# Fitting a minibinder to a bacterial DUF4145 protein

A surface that mixes aromatic rings, exposed backbone and charged side chains poses an awkward chemical problem. A binder has to cover the nonpolar parts while compensating the polar groups for the water they lose. That was the task at this site on a bacterial DUF4145 domain-containing protein, where short strands and a loop lie beside a helical face.

Target sequence: MRWYCDTCGQSIRHSRDGWVEWLIRTEGSSRLGRGFRLVHHQPASPRPQGCQYDGDQEYRRDRSIVCDVALDDFLGHDGLTYLLEVLSRGELPQEHVVEMIKRLHTPGYERARFHVQAAAAEGIIEPNMAPGFYSQGDIARVLDWADDEDRKP

Starting minibinder, 88 residues: MLREFLKKIDLENPSDQDIRALVDFAREHGARQMPLGSRKIDDRDELRDRLIRLGKLKNASVFQDDDGDAYLQIEYSDEQFATRVRRR

Backbone model:
């Protein structure tokens, strides 16, 4: 299973190499979340400066605090429960947490997400009743189609 | 359509015009995530930063997997949605 690092754009090849992080800023009594992303854990980063947030820099910029979870802890059934709890907090934009759930818990979505719009436009999949939510059959068709497109000269 | 558009721009050494055209294409088609083809991108951080600046995006991410396929993820700004007027 491979994931894409949101910072450097290269593959995360093993779950132990992945890190999920976001930023929280307190404004009055509210906690405002942003920057929910999957990146390389520091030891696995291909960049000398790493892929993770720089906590000092983020705090100086807007007083944001880095929150983080090892990718392993967001995987599996307990990981799904954890992500649903993060969603329930209402601190991060709902769409961003749902997208991460799809990336981590919907087989094939991590790569397919780049192809679904083009595949739909080409008639490879039908528009579904809930845009952004694809069956495993749709994902398989999208990935098969994407592989065939890569073979074209 | 996407494939033919991508042939018209040089993502290995993109001009500012190429970058604006890419963002305009994505926006015209409502694309938030799209393939960029199989090509070498020398500096993904620089491309990301130029996409954000020249495209006036809230965020962008540029990916390249081990097989050499490149991808783009875009987050449009509220300003772009709020000021986009539907001409009739």
């Amino acid at each position: 299973m491979r994931w894409y690092c949101d910072t450097c754009g290269q593959s995360i090849r093993h779950s132990r190499d992945g890190w999920v992080e976001w930023l929280i800023r307190t404004e009055g009594s509210s906690r405002l979340g942003r920057g929910f992303r999957l990146v390389h854990h520091q030891p696995a980063s291909p960049r000398p400066q790493g892929c993770q947030y720089d906590g000092d820099q983020e705090y100086r910029r807007d007083r944001s605090i880095v929150c983080d979870v090892a990718l392993d802890d967001f995987l599996g059934h307990d990981g799904l429960t954890y992500l649903l709890e993060v969603l329930s907090r209402g601190e991060l934009p709902q769409e961003h947490v749902v997208e991460m759930i799809k990336r981590l818990h919907t087989p094939g979505y991590e790569r397919a997400r780049f192809h679904v719009q083009a595949a739909a436009a080409e008639g490879i999949i039908e528009p579904n009743m809930a845009p952004g939510f694809y069956s495993q059959g749709d994902i398989a068709r999208v990935l098969d189609w994407a592989d065939d497109e890569d073979r074209k000269p | 359509m996407l494939r033919e558009f991508l042939k018209k721009i040089d993502l290995e050494n993109p001009s500012d015009q190429d970058i604006r055209a890419l963002v305009d294409f994505a926006r015209e088609h409502g694309a938030r995530q799209m393939p960029l083809g199989s090509r070498k991108i020398d500096d993904r951080d620089e491309l990301r930063d130029r996409l954000i600046r020249l495209g006036k995006l809230k965020n962008a991410s540029v990916f390249q997997d081990d097989d050499g396929d490149a991808y783009l993820q875009i987050e449009y700004s509220d300003e772009q949605f709020a000021t986009r007027v539907r001409r009739r």

All structures and binding effects described here came from a structure prediction model, not from experiments. Each candidate carried one mutation and was compared with the incumbent, the best design up to that point.

## 1. F63L

F63L, in the binder's second strand, was disfavored by the calculation. Phe63 had rested against the target's Tyr4, Cys5, Gly9 and Phe114, spanning the strand region and the helical face. Leucine touched Asp6 and Gly9 but reached neither aromatic residue, which suggests that the size and flat face of the ring mattered beyond simple hydrophobicity. Phenylalanine stayed.

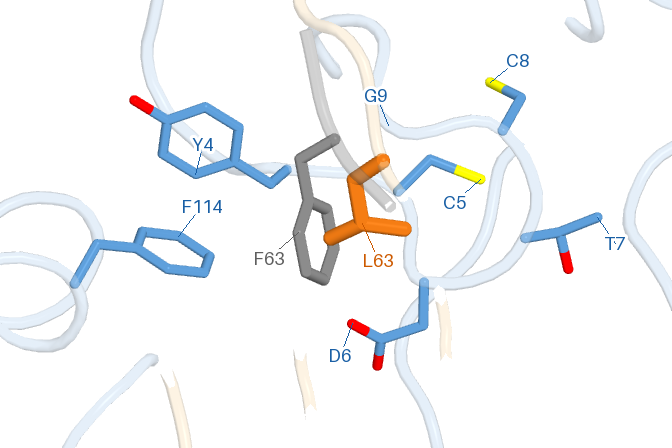
F63L, with the old side chain in gray, the new one in orange, and target residues including Tyr4, Gly9 and Phe114 in blue. These views use one predicted model apiece and draw its polar contacts as dashes; a bond that most other predictions lack is treated as absent in the text.

## 2. Q33D

Computed binding went down sharply with Q33D, in the first strand. Gln33 had hydrogen-bonded to the target's Glu99 and Arg113 while lying against Arg113 and Phe114. The candidate could not be placed reliably on the target and was dropped. Aspartate was probably too short for those contacts, and its charge may have repelled Glu99.

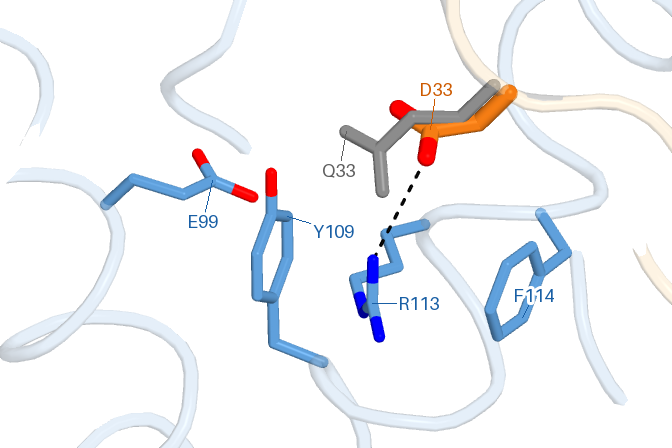
Q33D beside target residues Glu99, Tyr109, Arg113 and Phe114.

## 3. G30K

The loop mutation G30K was predicted to destabilize the complex and was not kept. Gly30 had only grazed the target's Gln117, whereas Lys30 made a backbone hydrogen bond to it. Elsewhere, the binder's Arg44 lost its packing against target Gln10. These changes did not clearly explain the result, though the loop may have needed glycine's conformational freedom.

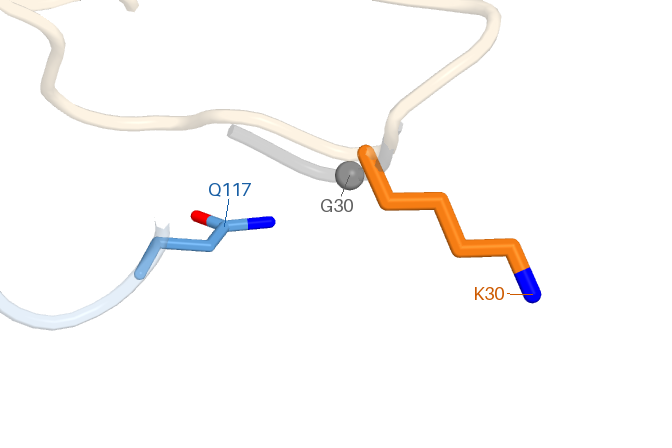
G30K near the target's Gln117.

## 4. P35I

P35I, in the first strand, was computed to be strongly unfavorable. Pro35 had sat against the target's His115, and with isoleucine no dependable binding arrangement emerged. Proline's compact ring both restrains the backbone and fits well against aromatic faces, and a branched side chain could have upset either role. Proline was retained.

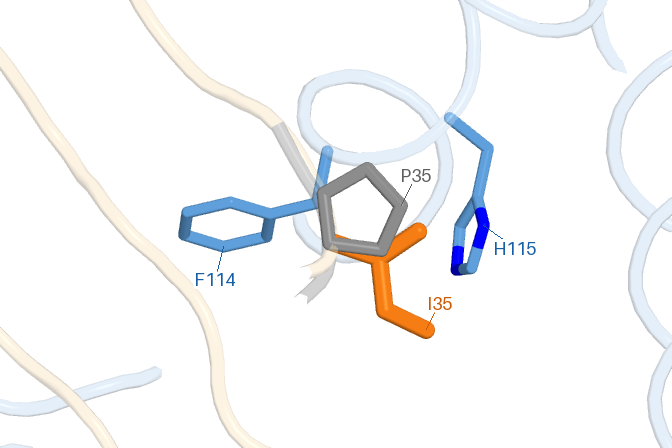
P35I with target residues Phe114 and His115.

## 5. D66V

Predicted affinity decreased with D66V, in the loop after the second strand. Asp66 had formed salt bridges with the target's Arg2 and Arg13, while valine merely leaned on Arg13. The binder's Ser61 also lost its hydrogen bond to target Asp6, and Arg44 its packing on target Gln10. Nonpolar contact was apparently a poor substitute for charge pairing, and aspartate stayed.

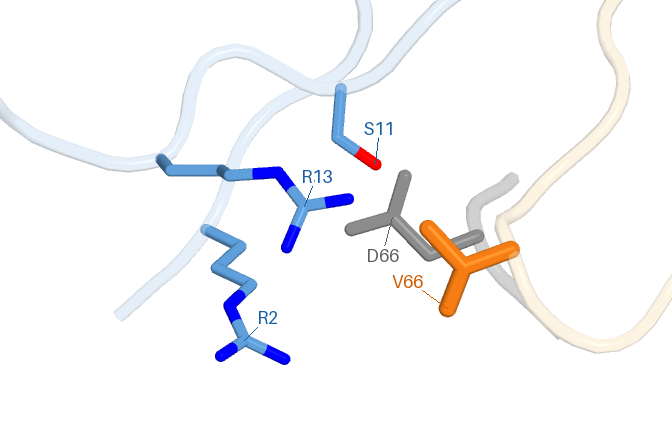
D66V alongside the target's Arg2, Ser11 and Arg13.

## 6. Y71I

The calculation heavily disfavored Y71I, in the third strand. Tyr71 had packed against the target's Tyr4 and Phe114, the same rings met by the binder's Phe63. The isoleucine candidate gave no trustworthy complex and was set aside. A reasonable inference is that these residues formed an aromatic cluster that a shorter aliphatic side chain could not complete.

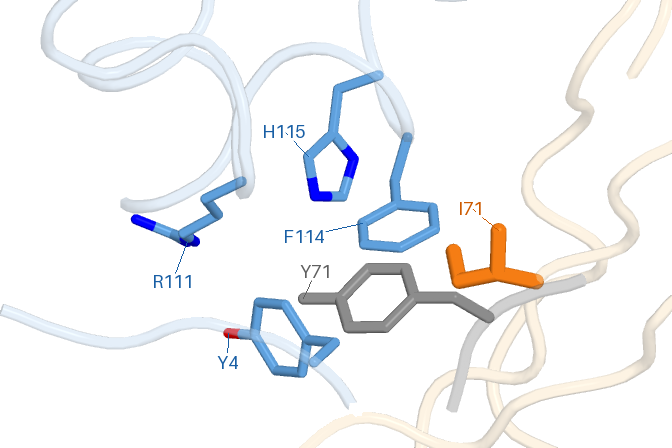
Y71I among target residues Tyr4, Arg111, Phe114 and His115.

## 7. E75G

E75G, further along the third strand, was predicted to destabilize the complex severely. Glu75 had hydrogen-bonded to the target's His96, and with glycine the binder's placement became uncertain. That bond alone hardly explained so large an effect; glycine is a poor strand former and may also have loosened the sheet. The mutation was discarded.

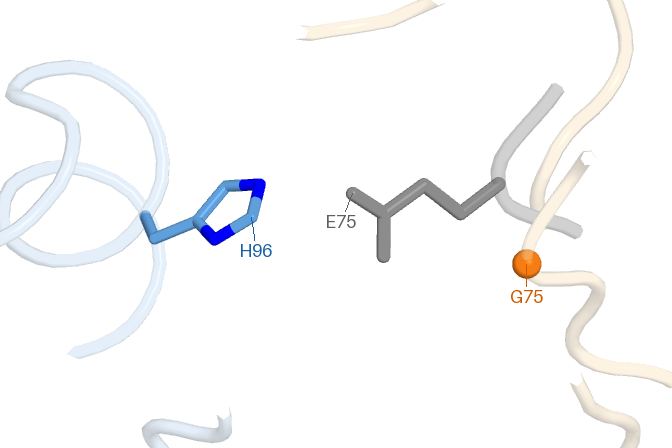
E75G next to the target's His96.

## 8. D65Q

With D65Q, in the second strand, predicted affinity decreased steeply, leaving the starting design as the incumbent. Asp65 had lain against the target's Tyr4, but the glutamine candidate had no reliable bound structure to compare. The old contact did not reveal whether the added length or the lost charge was responsible.

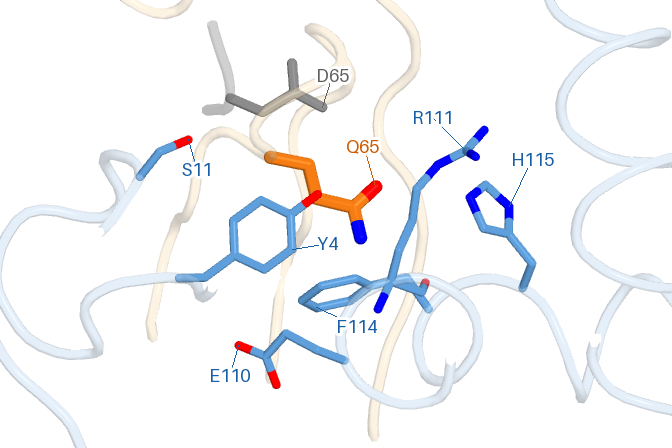
D65Q laid onto the earlier design's pose, with target residues including Tyr4, Ser11, Arg111 and Phe114.

## 9. S61K

S61K, also in the second strand, was favored by the calculation and became the incumbent. Ser61 had hydrogen-bonded to the backbone of the target's Asp6. Lysine instead packed against that residue and formed a salt bridge with its carboxylate, a plausible source of the gain. Elsewhere, the binder's Arg44 gained a hydrogen bond to target Gln10, while its Arg3 came near the like charge of target Lys152.

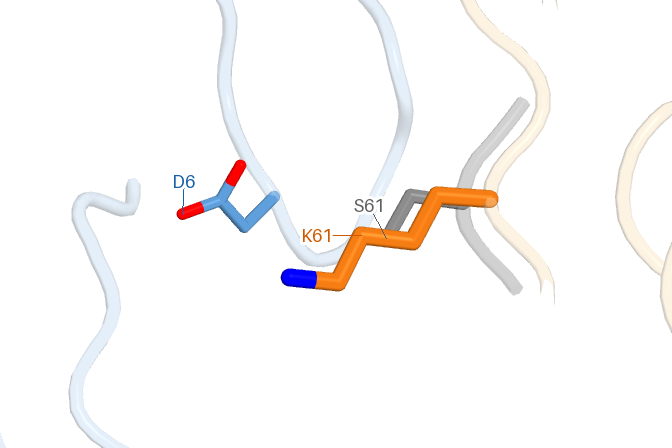
S61K beside the target's Asp6.

## 10. R32T

Computed binding went up with R32T, in the loop before the first strand. Arg32 had scarcely met the target's Gln117. Thr32 hydrogen-bonded to it through both backbone and side chain, and the binder's Gln33 added a backbone hydrogen bond to the same residue. A hydroxyl held close to the main chain seemed to suit this amide better than a long cation did. The incumbent now carried R32T/S61K.

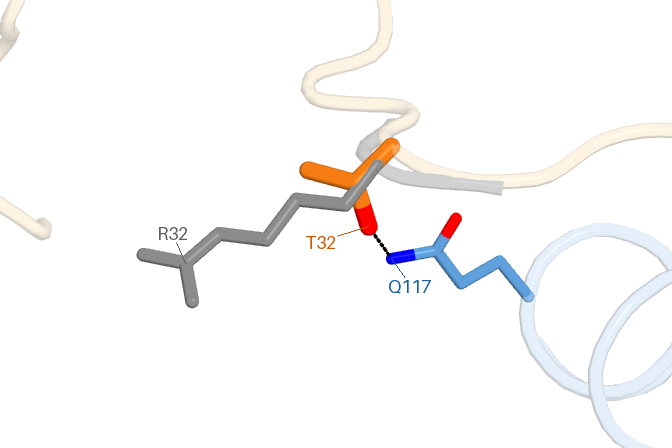
R32T with the target's Gln117.

## 11. Q33G

Q33G, in the first strand, was computed to be unfavorable and was not carried forward. In the incumbent, Gln33 hydrogen-bonded to the target's Arg113 and Gln117 and packed against Arg113 and Phe114; glycine only brushed them. Nearby contacts shifted too, with binder Met34 gaining a backbone bond to Phe114 and binder Thr32 losing its own to Gln117. Together with Q33D, this suggested a need for glutamine's reach and neutral amide.

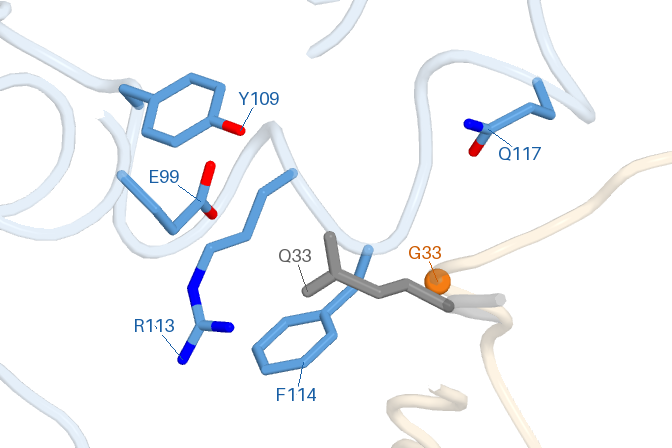
Q33G amid target residues including Arg113, Phe114 and Gln117.

## 12. A31F

The loop mutation A31F was predicted to stabilize the complex. Ala31 had hardly reached the target's Gln117, whereas phenylalanine lay across Gln117, Ala118 and Ala121. Alanines leave a shallow nonpolar patch on a helix, and covering it probably supplied the gain. The binder's Lys61 lost its packing and salt bridge with target Asp6, so that pairing was not a fixed feature of the interface. A31F/R32T/S61K became the incumbent.

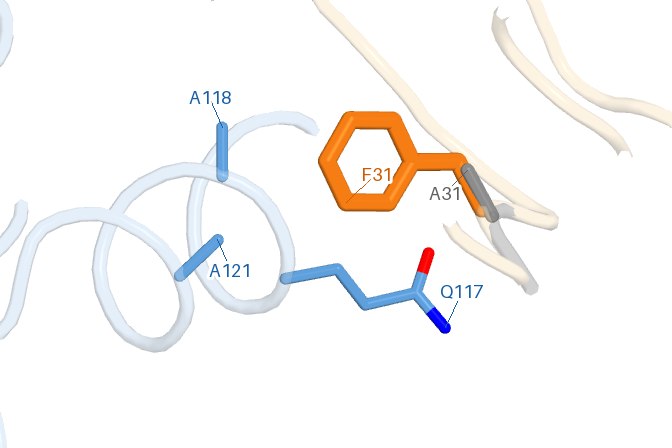
A31F with target residues Gln117, Ala118 and Ala121.

## 13. F31W

F31W, at the same loop position, left predicted affinity essentially unchanged. Tryptophan kept phenylalanine's contacts with the target's Gln117 and Ala118 but not with Ala121. The patch appeared to accept either aromatic side chain without rewarding the extra bulk, and Phe31 remained.

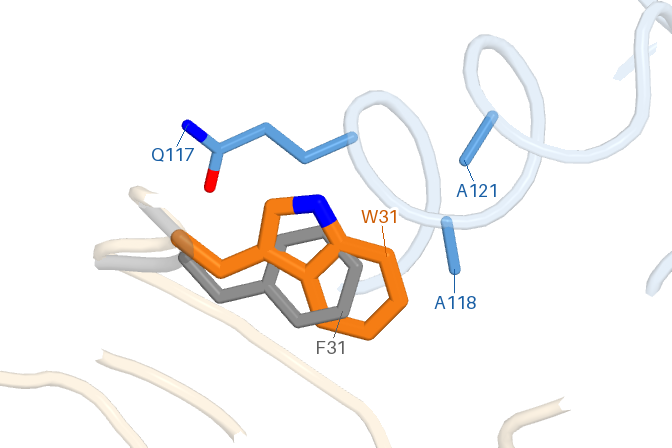
F31W beside the target's Gln117, Ala118 and Ala121.

## 14. Y71I

Tried on the current incumbent, the third-strand mutation Y71I sent computed binding far down. Tyr71 had contacted the target's Tyr4, Phe114 and His115, of which isoleucine kept only Phe114. The binder's Gln33 also let go of target Arg113, and new bonds from binder Asp65 to target Arg2 and Ser11 evidently did not compensate. Tyrosine stayed, with both backgrounds pointing to its ring as an anchor.

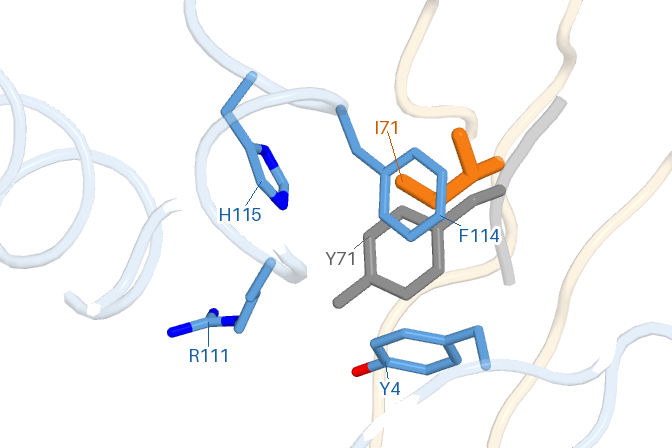
Y71I with the target's Tyr4, Arg111, Phe114 and His115.

## 15. V62L

The calculation was about neutral toward V62L, in the second strand. Valine and leucine both made only glancing contact with the target's Cys8 and Gly9, so the extra carbon presumably had little to act on. Binder Asp66 gained a salt bridge to target Arg2, while binder Arg44 lost its hydrogen bond to target Gln10. The incumbent stood.

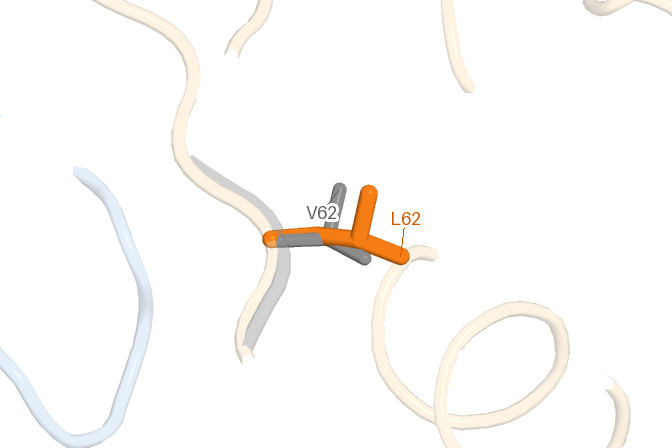
V62L, with no target residue close enough to be drawn.

## What this target wants from a binder

The best design carried A31F/R32T/S61K. Its predicted binding was far better than that of the starting design, and its interface was modelled with confidence.

Final sequence: MLREFLKKIDLENPSDQDIRALVDFAREHGFTQMPLGSRKIDDRDELRDRLIRLGKLKNAKVFQDDDGDAYLQIEYSDEQFATRVRRR

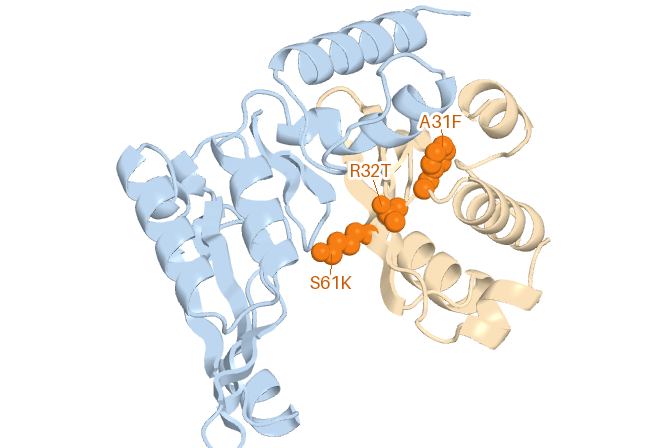
The whole final complex, with the target in pale blue, the binder in pale orange, and side chains that differ from the start as orange spheres.

The predictions favor an aromatic core, with phenylalanine at binder position 63 and tyrosine at 71 meeting the target's Tyr4 and Phe114, and proline at 35 against its His115. Along the target's helical face, they favor an aromatic ring at 31 over Gln117 and Ala118, where phenylalanine suffices. Beside it, they prefer threonine at 32 to hydrogen-bond with Gln117, and glutamine at 33 to reach Arg113.

Around that core, the calculations favor complementary charge, notably aspartate at binder position 66 facing the target's Arg13. Lysine is preferred to serine at 61, although its salt bridge was absent from the final model. Gly30, Asp65 and Glu75 of the binder are also worth keeping, for reasons the contacts left unclear, while position 62 tolerates valine or leucine.

The changes to avoid, by these predictions, are trading the core aromatic rings or Pro35 for branched aliphatic side chains, shortening Gln33, placing lysine at 30, and removing the acids at 65, 66 or 75.